The binder covers a surface of its target, a nitroreductase family deazaflavin-dependent oxidoreductase from the Terrabacteria group, that centres on a helix rich in leucine and methionine. A proline-containing loop lies at one end of this greasy strip and several arginines at the other.

Target sequence: MSFDTPNGTHGAHQPRASGPLGRLMTTMMVNRTRRKRGELMGGLLVLTTIGARSGAERSTPVRGFARPDGTWVVVASAGGGARNPAWYHNLAAHPDEVRVEAAGRVVPVTARQLHGAARDEAWAAVTAAADRFAAYQTKTDRELPVIQLSPRAV

The starting design is a 69-residue minibinder with three helices: SSNLSEEDKKEARKLFDKLVKMARSPDFDDNLDEAIKILKKLAKIKGITNVTREEAKDALEYLRQVYGQ

Here is the predicted structure of the unmutated complex.
Amino acid sequence: MSFDTPNGTHGAHQPRASGPLGRLMTTMMVNRTRRKRGELMGGLLVLTTIGARSGAERSTPVRGFARPDGTWVVVASAGGGARNPAWYHNLAAHPDEVRVEAAGRVVPVTARQLHGAARDEAWAAVTAAADRFAAYQTKTDRELPVIQLSPRAV
Amino acid sequence: SSNLSEEDKKEARKLFDKLVKMARSPDFDDNLDEAIKILKKLAKIKGITNVTREEAKDALEYLRQVYGQ
């Protein structure tokens, strides 16, 4: 079961992005990430997914971790919140209908949740590069999902 | 209602309209600090509904999480 992380029972406050101000801020940050190609915000990428319920495209900025094999890793941290972010559920529903915008490129990808030794290795690399993710993990009983994004032949 | 203020509603509308303009601006990077200031003002306006104040607080936390990455 690739995308199988349950929500936790406690965690940090998770801001809602569904209201008018939330949508404005998401738009601002997506546009900023596209314009700066993620470099200003420490490796942000734009993740575009298909809404699990709506079927509509959804774009959001996410911290991405480029790997030597040409994949990216993203973490469904929600800032240490108890609930998985919406894009995690979108990836679970539509793992082959995903795009990454990074470094001025738009790349179709397949999403896979990492488990076991592969997760442990990726998690160690994430926390070495951005130690705040270790802090996020301390805020919740949810094991933060680690997702590999692999370029897909079109 | 007795807790609402027409002047505060006008201020909130002006601040919201400024955020919309900034969100569409090619100069957004230069305006991020200003967007944060506007959200802080919105979070403190007493004569408007609590829903708007809570949305402003959530937007600030969203920016903190994304910006601090």

All structures and binding effects here are computed estimates that experiments would have to confirm. Each round makes replacements in the binder and compares the variant with the working design, the best one so far.

## Round 1: position 39

The binder's Leu39, in helix 2, rests against target Leu21 and Met25. Is the p.Leu39Ile variant a poorer binder than the starting design?

Result: Yes, it is predicted to be poorer, and we keep leucine. The variant cannot be placed reliably on the target. Isoleucine is just as greasy, but it branches next to the backbone, which may suit this spot or the helix less well.

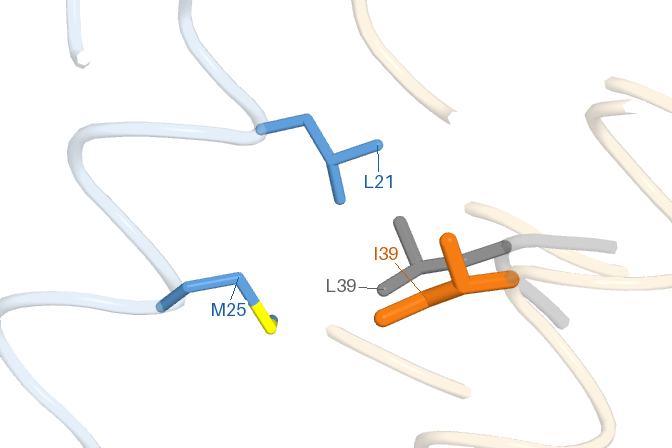
The p.Leu39Ile replacement beside target Leu21 and Met25, with the old side chain gray, the new one orange and target residues blue. The close-ups each come from a single predicted structure, whose polar contacts are dashed; a bond that most other predictions lack is treated as absent in the text.

## Round 2: positions 55 and 62

In binder helix 3, Glu55 touches target Gly19 and Leu21, while Tyr62 lies against target Pro15, Met25 and Thr26. With p.Glu55Asp/p.Tyr62Trp, would the binder hold on more firmly?

Result: Yes, more firmly by prediction, and this becomes the working design. Asp55 keeps the old contacts and adds a hydrogen bond to the backbone of target Leu21. Trp62 extends its reach to target Ala17, Met29 and Pro61. The larger ring plausibly covers more nonpolar surface, but this round cannot divide the credit.

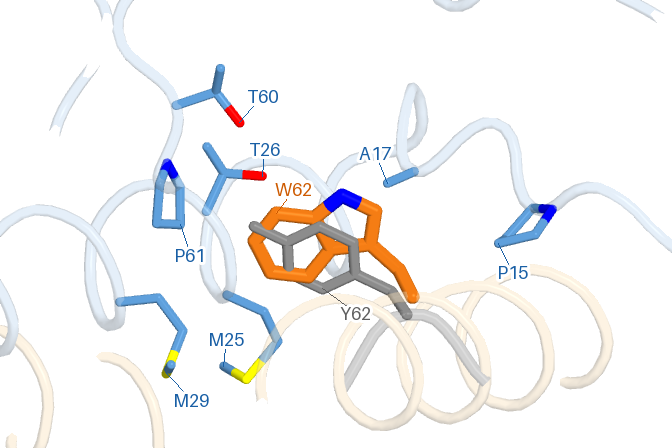
The p.Tyr62Trp replacement among target Pro15, Ala17, Met25, Thr26, Met29 and Pro61.

## Round 3: position 66

The binder's Val66, late in helix 3, leans on target Pro61. Should we worry that p.Val66Thr might harm binding?

Result: Yes, binding is predicted to worsen greatly, so valine stays. Thr66 makes no lasting contact, and binder Tyr67 meets target Pro61 instead. Trading a methyl for a hydroxyl may loosen the nonpolar packing in this arrangement.

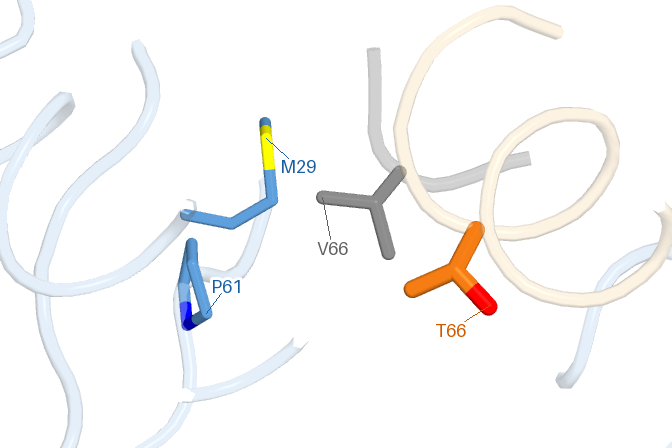
The p.Val66Thr replacement near target Met29 and Pro61.

## Round 4: positions 9 and 62

Binder Lys9, in helix 1, has no regular partner on the target. Binder Trp62 spans target Pro15, Ala17, Met25, Thr26, Met29 and Pro61. Do we keep or toss p.Lys9Arg/p.Trp62Tyr?

Result: Toss it; predicted binding worsens. Arg9 also stays clear of the target, while Tyr62 gives up target Met29 and Pro61. Together with round 2, this suggests that tryptophan's breadth matters, although neither round changes it alone.

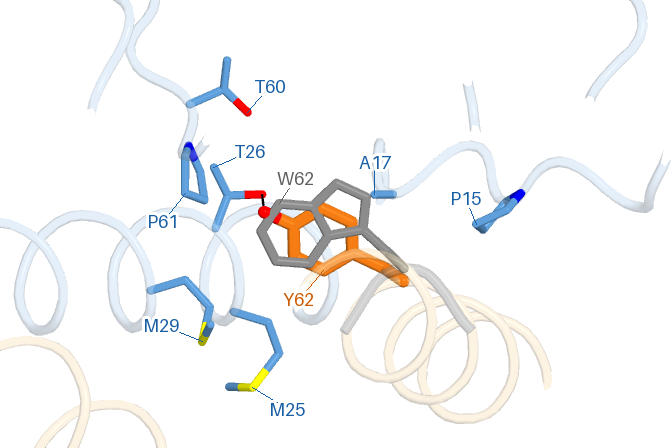
The p.Trp62Tyr replacement among target Pro15, Ala17, Met25, Thr26, Met29 and Pro61.

## Round 5: position 23

The binder's small Ala23, in helix 1, touches target Met28. Does p.Ala23Leu make a better or a worse binder?

Result: Neither; predicted binding stays comparable, and we do not adopt it. The binder shifts, leaving Leu23 without a lasting contact. Binder Phe16 moves from target Leu21 to Met28, and binder Asp29 loses its salt bridge to target Arg35. The gains and losses may simply cancel.

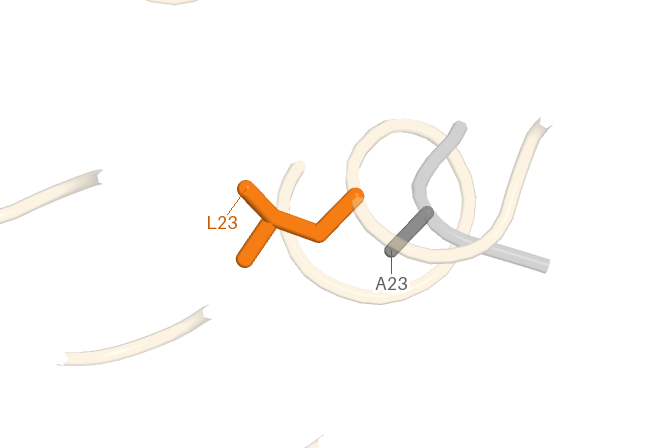
The p.Ala23Leu replacement, with the old binder laid onto the new pose and no target residue close enough to draw.

## Round 6: position 23 again

Binder Ala23 is still in place against target Met28. Is the p.Ala23Asp variant a poorer binder than the working design?

Result: No, it is predicted to be better, and it becomes the working design. The binder shifts again, and Asp23 itself has no steady partner. Binder Phe16 now leaves target Leu21 for Met25, Met28 and Met29, a broader footing than it found in round 5. The benefit is probably indirect, since flexible methionines mould well around an aromatic ring.

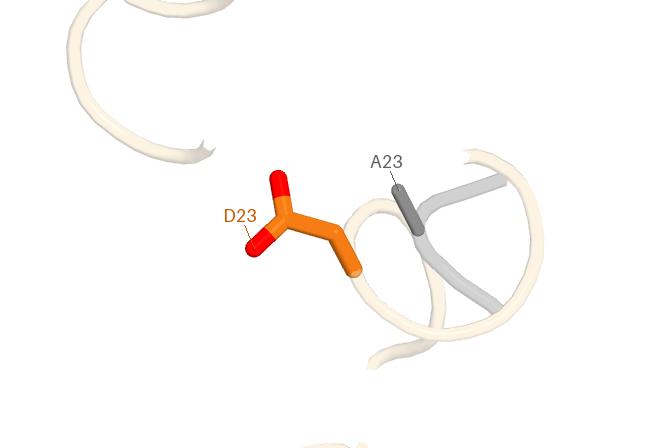
The p.Ala23Asp replacement, with the old binder laid onto the new pose and no target residue within drawing range.

## Round 7: positions 55 and 67

In binder helix 3, Asp55 now only grazes target Leu21, and Tyr67 sits against target Met29 and Met41. Would p.Asp55Arg/p.Tyr67Phe give a firmer hold?

Result: No, the predicted hold is far weaker, and we drop both replacements. No dependable binding arrangement emerges. Reversing the charge near target Arg16 could cause repulsion, and phenylalanine lacks tyrosine's hydroxyl, but we cannot tell which matters.

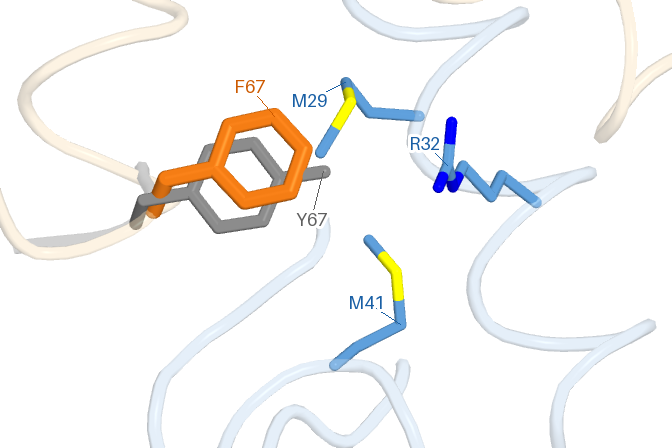
The p.Tyr67Phe replacement near target Met29, Arg32 and Met41.

## Round 8: position 65

Binder Gln65, in helix 3, lies against target Pro15 and hydrogen-bonds to the backbone of target His13. Is there reason to fear for binding with p.Gln65Arg?

Result: Yes, predicted binding falls sharply, so glutamine stays. Arg65 keeps those contacts and even adds a hydrogen bond to the backbone of target Ala78. However, the binder shifts, and its Ala59 loses target Met25. The long, charged side chain may disturb the overall fit, though the contacts hardly explain so large a drop.

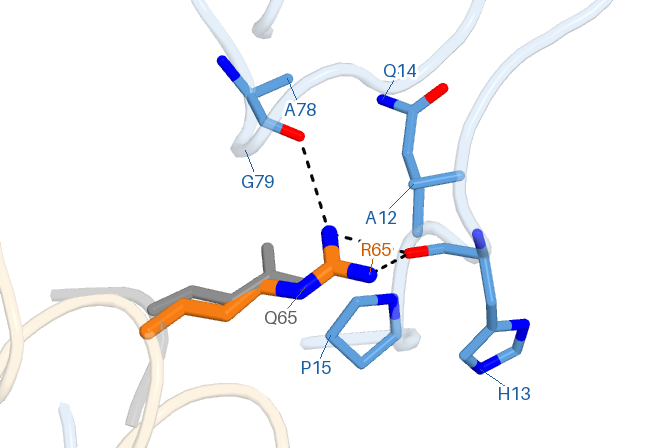
The p.Gln65Arg replacement near target His13, Pro15, Ala78 and Gly79.

## Round 9: position 69

Gln69, at the binder's tail, hydrogen-bonds through its backbone to target Tyr136. Should p.Gln69Trp be kept or tossed?

Result: Tossed; binding is predicted to be much worse. The variant has no trustworthy placement, so its contacts cannot be read. A bulky ring may be hard to accommodate at this partly polar edge.

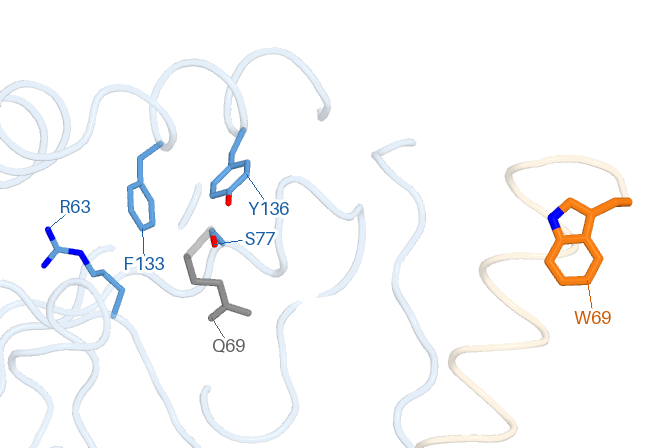
The p.Gln69Trp variant laid onto the earlier design's pose, near target Arg63, Ser77, Phe133 and Tyr136.

## Round 10: position 63

Binder Leu63, in helix 3, presses on target Met25. Would you judge the p.Leu63Val variant a better or a worse binder?

Result: A better binder by prediction, and our new working design. Val63 touches both target Met25 and Met29. Binder Trp62 trades its packing on target Met25 and Thr26 for a hydrogen bond to Thr26. Binder Leu42 reaches target Met28, and binder Gln65 bonds to the backbone of target Ala78. The shorter side chain may let the helix settle more comfortably.

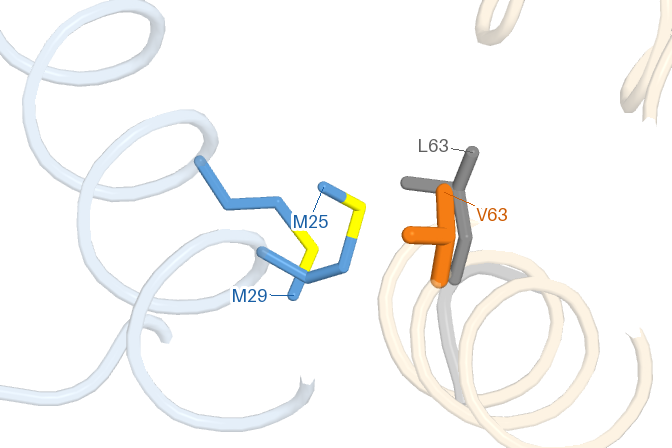
The p.Leu63Val replacement beside target Met25 and Met29.

## Round 11: position 61

The binder's Glu61, in helix 3, lies along target His13 and Pro15. Does p.Glu61Gln leave us with a poorer binder?

Result: No, the predicted binding is equivalent, and we retain glutamate. Gln61 keeps target Pro15 but not His13, and binder Gln65 loses its bond to target Ala78. The negative charge here appears dispensable.

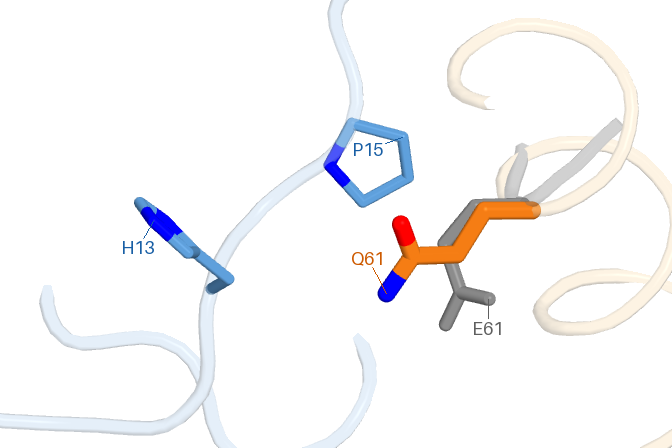
The p.Glu61Gln replacement beside target His13 and Pro15.

## Round 12: positions 29 and 32

In the working design, neither Asp29 nor Leu32 of binder helix 2 touches the target consistently. Would p.Asp29Pro/p.Leu32Ile tighten the hold?

Result: No, it is predicted to be about as firm as before, and the pair is set aside. Neither new residue engages the target, which probably explains the lack of effect.

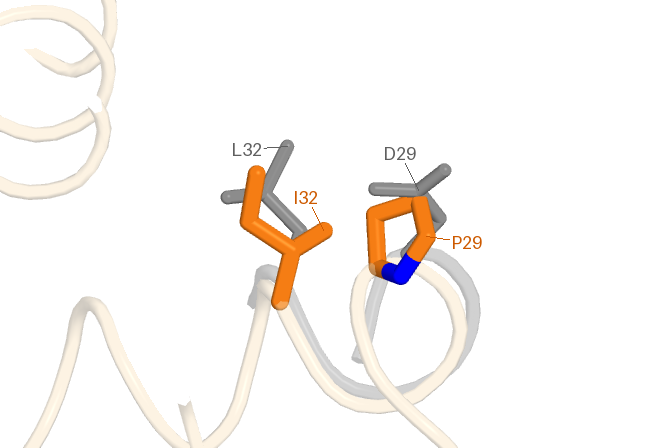
The p.Asp29Pro/p.Leu32Ile replacements, with no target residue near enough to draw.

## Round 13: position 66 again

Binder Val66 now nestles among target Met29, Leu44 and Pro61. Should p.Val66Thr worry us in this setting?

Result: No, it seems to leave predicted binding alone, though with no gain we keep valine. Thr66 loses target Leu44 but holds Met29 and Pro61, whereas in round 3 it lost contact altogether. The rearranged interface may support threonine's valine-like shape better. A replacement's effect can depend on the design around it.

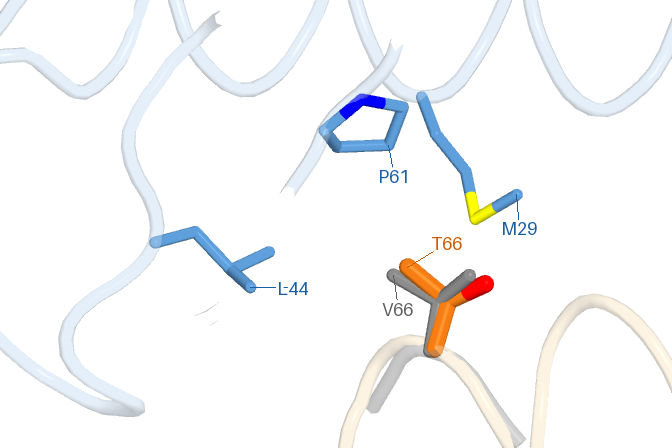
The p.Val66Thr replacement among target Met29, Leu44 and Pro61.

## Round 14: position 28

Binder Phe28, in helix 2, touched target Met28 and Arg32 at the start but no longer has a steady partner there. Is p.Phe28Lys one to keep or to toss?

Result: Toss it; modelled binding worsens. Lys28 makes no lasting contact either, yet binder Val63, Gln65 and Tyr67 lose target Met29, Ala78 and Met41, respectively. Phenylalanine may help support the binder's own fold, though the contacts do not establish this.

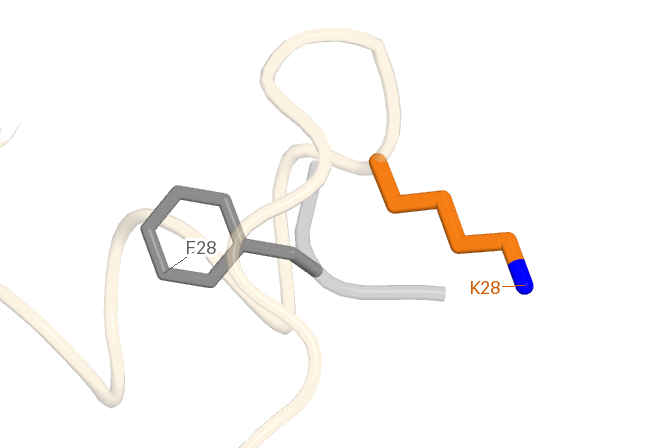
The p.Phe28Lys replacement, with the old binder laid onto the new pose and no target residue close enough to show.

## Round 15: position 58

Binder Asp58, in helix 3, rests on target Pro15 and hydrogen-bonds to target His13 and the backbone of Arg16. For better or worse, what does p.Asp58Glu do?

Result: It makes a worse binder by prediction, so aspartate stays. Glu58 preserves these contacts, but several gains from round 10 are undone. Binder Trp62 loses its hydrogen bond to target Thr26, and binder Leu42 leaves target Met28. The extra methylene may nudge the helix out of position.

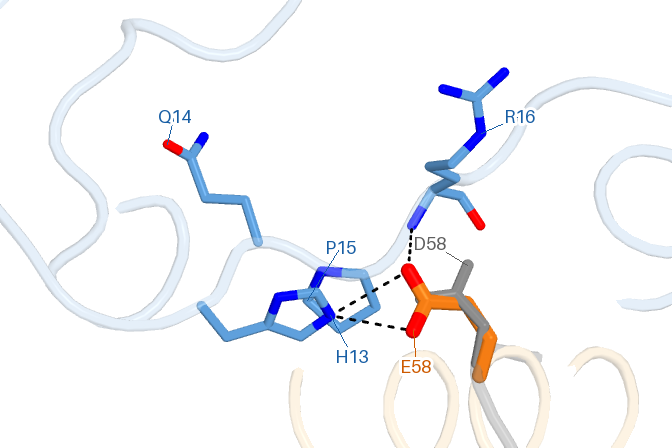
The p.Asp58Glu replacement beside target His13, Gln14, Pro15 and Arg16.

## Round 16: position 29 alone

Binder Asp29 remains without a regular target contact. Is p.Asp29Pro on its own a poorer binder than the working design?

Result: No, it is computed to be equivalent and is not carried forward. Pro29 stays off the target, and binder Gln65 loses target Pro15 and Ala78 at little apparent cost. Proline often disrupts helices, but may be tolerated this near the start of one.

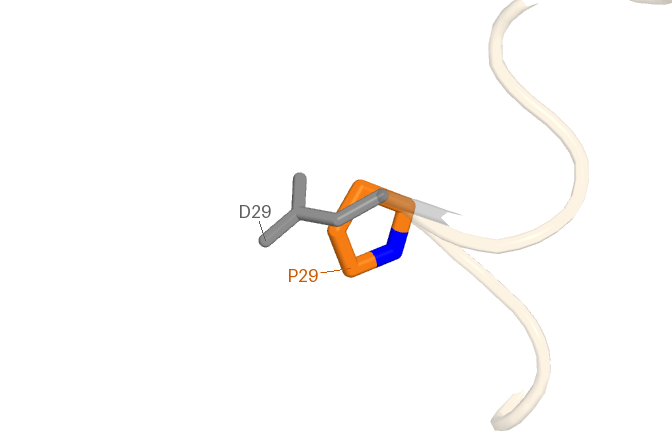
The p.Asp29Pro replacement, with no target residue within drawing range.

## Round 17: positions 16 and 68

Binder Phe16, in helix 1, lies across target Met25, Met28, Met29 and Arg32. Binder Gly68, ending helix 3, just brushes target Arg132 and Tyr136. Would p.Phe16Ile/p.Gly68Gln hold the target more firmly?

Result: No, less firmly by prediction, and we adopt neither. Ile16 retains only target Met28, while the backbone of Gln68 hydrogen-bonds to target Arg132 and Tyr136. Lost aromatic packing plausibly outweighs the new bonds, but neither replacement is tested separately.

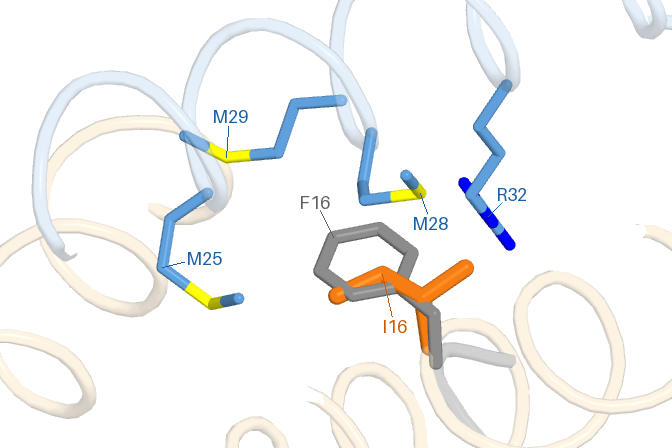
The p.Phe16Ile replacement beside target Met25, Met28, Met29 and Arg32.

## What the predictions favor

The best design overall comes from round 10 and carries p.Ala23Asp/p.Glu55Asp/p.Tyr62Trp/p.Leu63Val. It has a confidently modelled interface and is predicted to bind far better than the starting design.

Final sequence: SSNLSEEDKKEARKLFDKLVKMDRSPDFDDNLDEAIKILKKLAKIKGITNVTREDAKDALEWVRQVYGQ

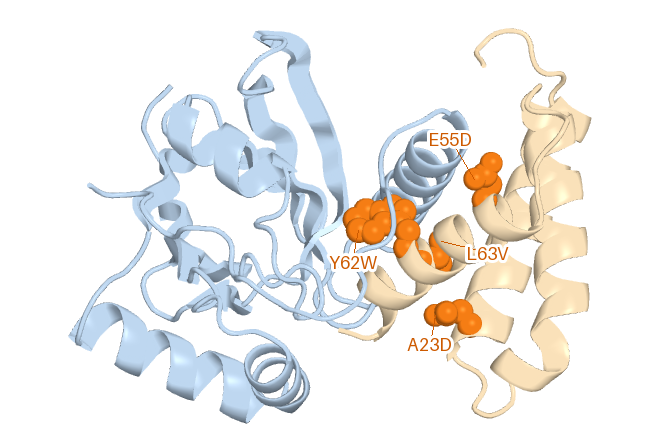
The whole final complex, with the target pale blue, the binder pale orange and side chains that differ from the start as orange spheres.

The predictions favor well-fitted nonpolar side chains along the target's helix. Binder Phe16 covers the methionines, Trp62 links target Pro15 to Thr26 and Met29, and compact Val63 sits on target Met25 and Met29. Binder Leu39 meets target Leu21, while Val66 and Tyr67 extend the patch toward target Leu44.

Around this patch, they favor acidic and neutral polar groups. Binder Asp58 and Gln65 engage the target's loops, Asp55 pairs with target Arg16, and Asp17 pairs with target Arg32 and Arg35. Away from direct contact, binder Asp23 and Phe28 are also preferred, while positions 29 and 32 tolerate the changes tried.

In the binder, the predictions argue against isoleucine at 39, lysine at 28, glutamate at 58, arginine at 65 and tryptophan at 69. Threonine at 66 is neutral at best. With less certainty, because these changes came in pairs, they also discourage smaller side chains at 16 and 62, and arginine at 55 together with phenylalanine at 67.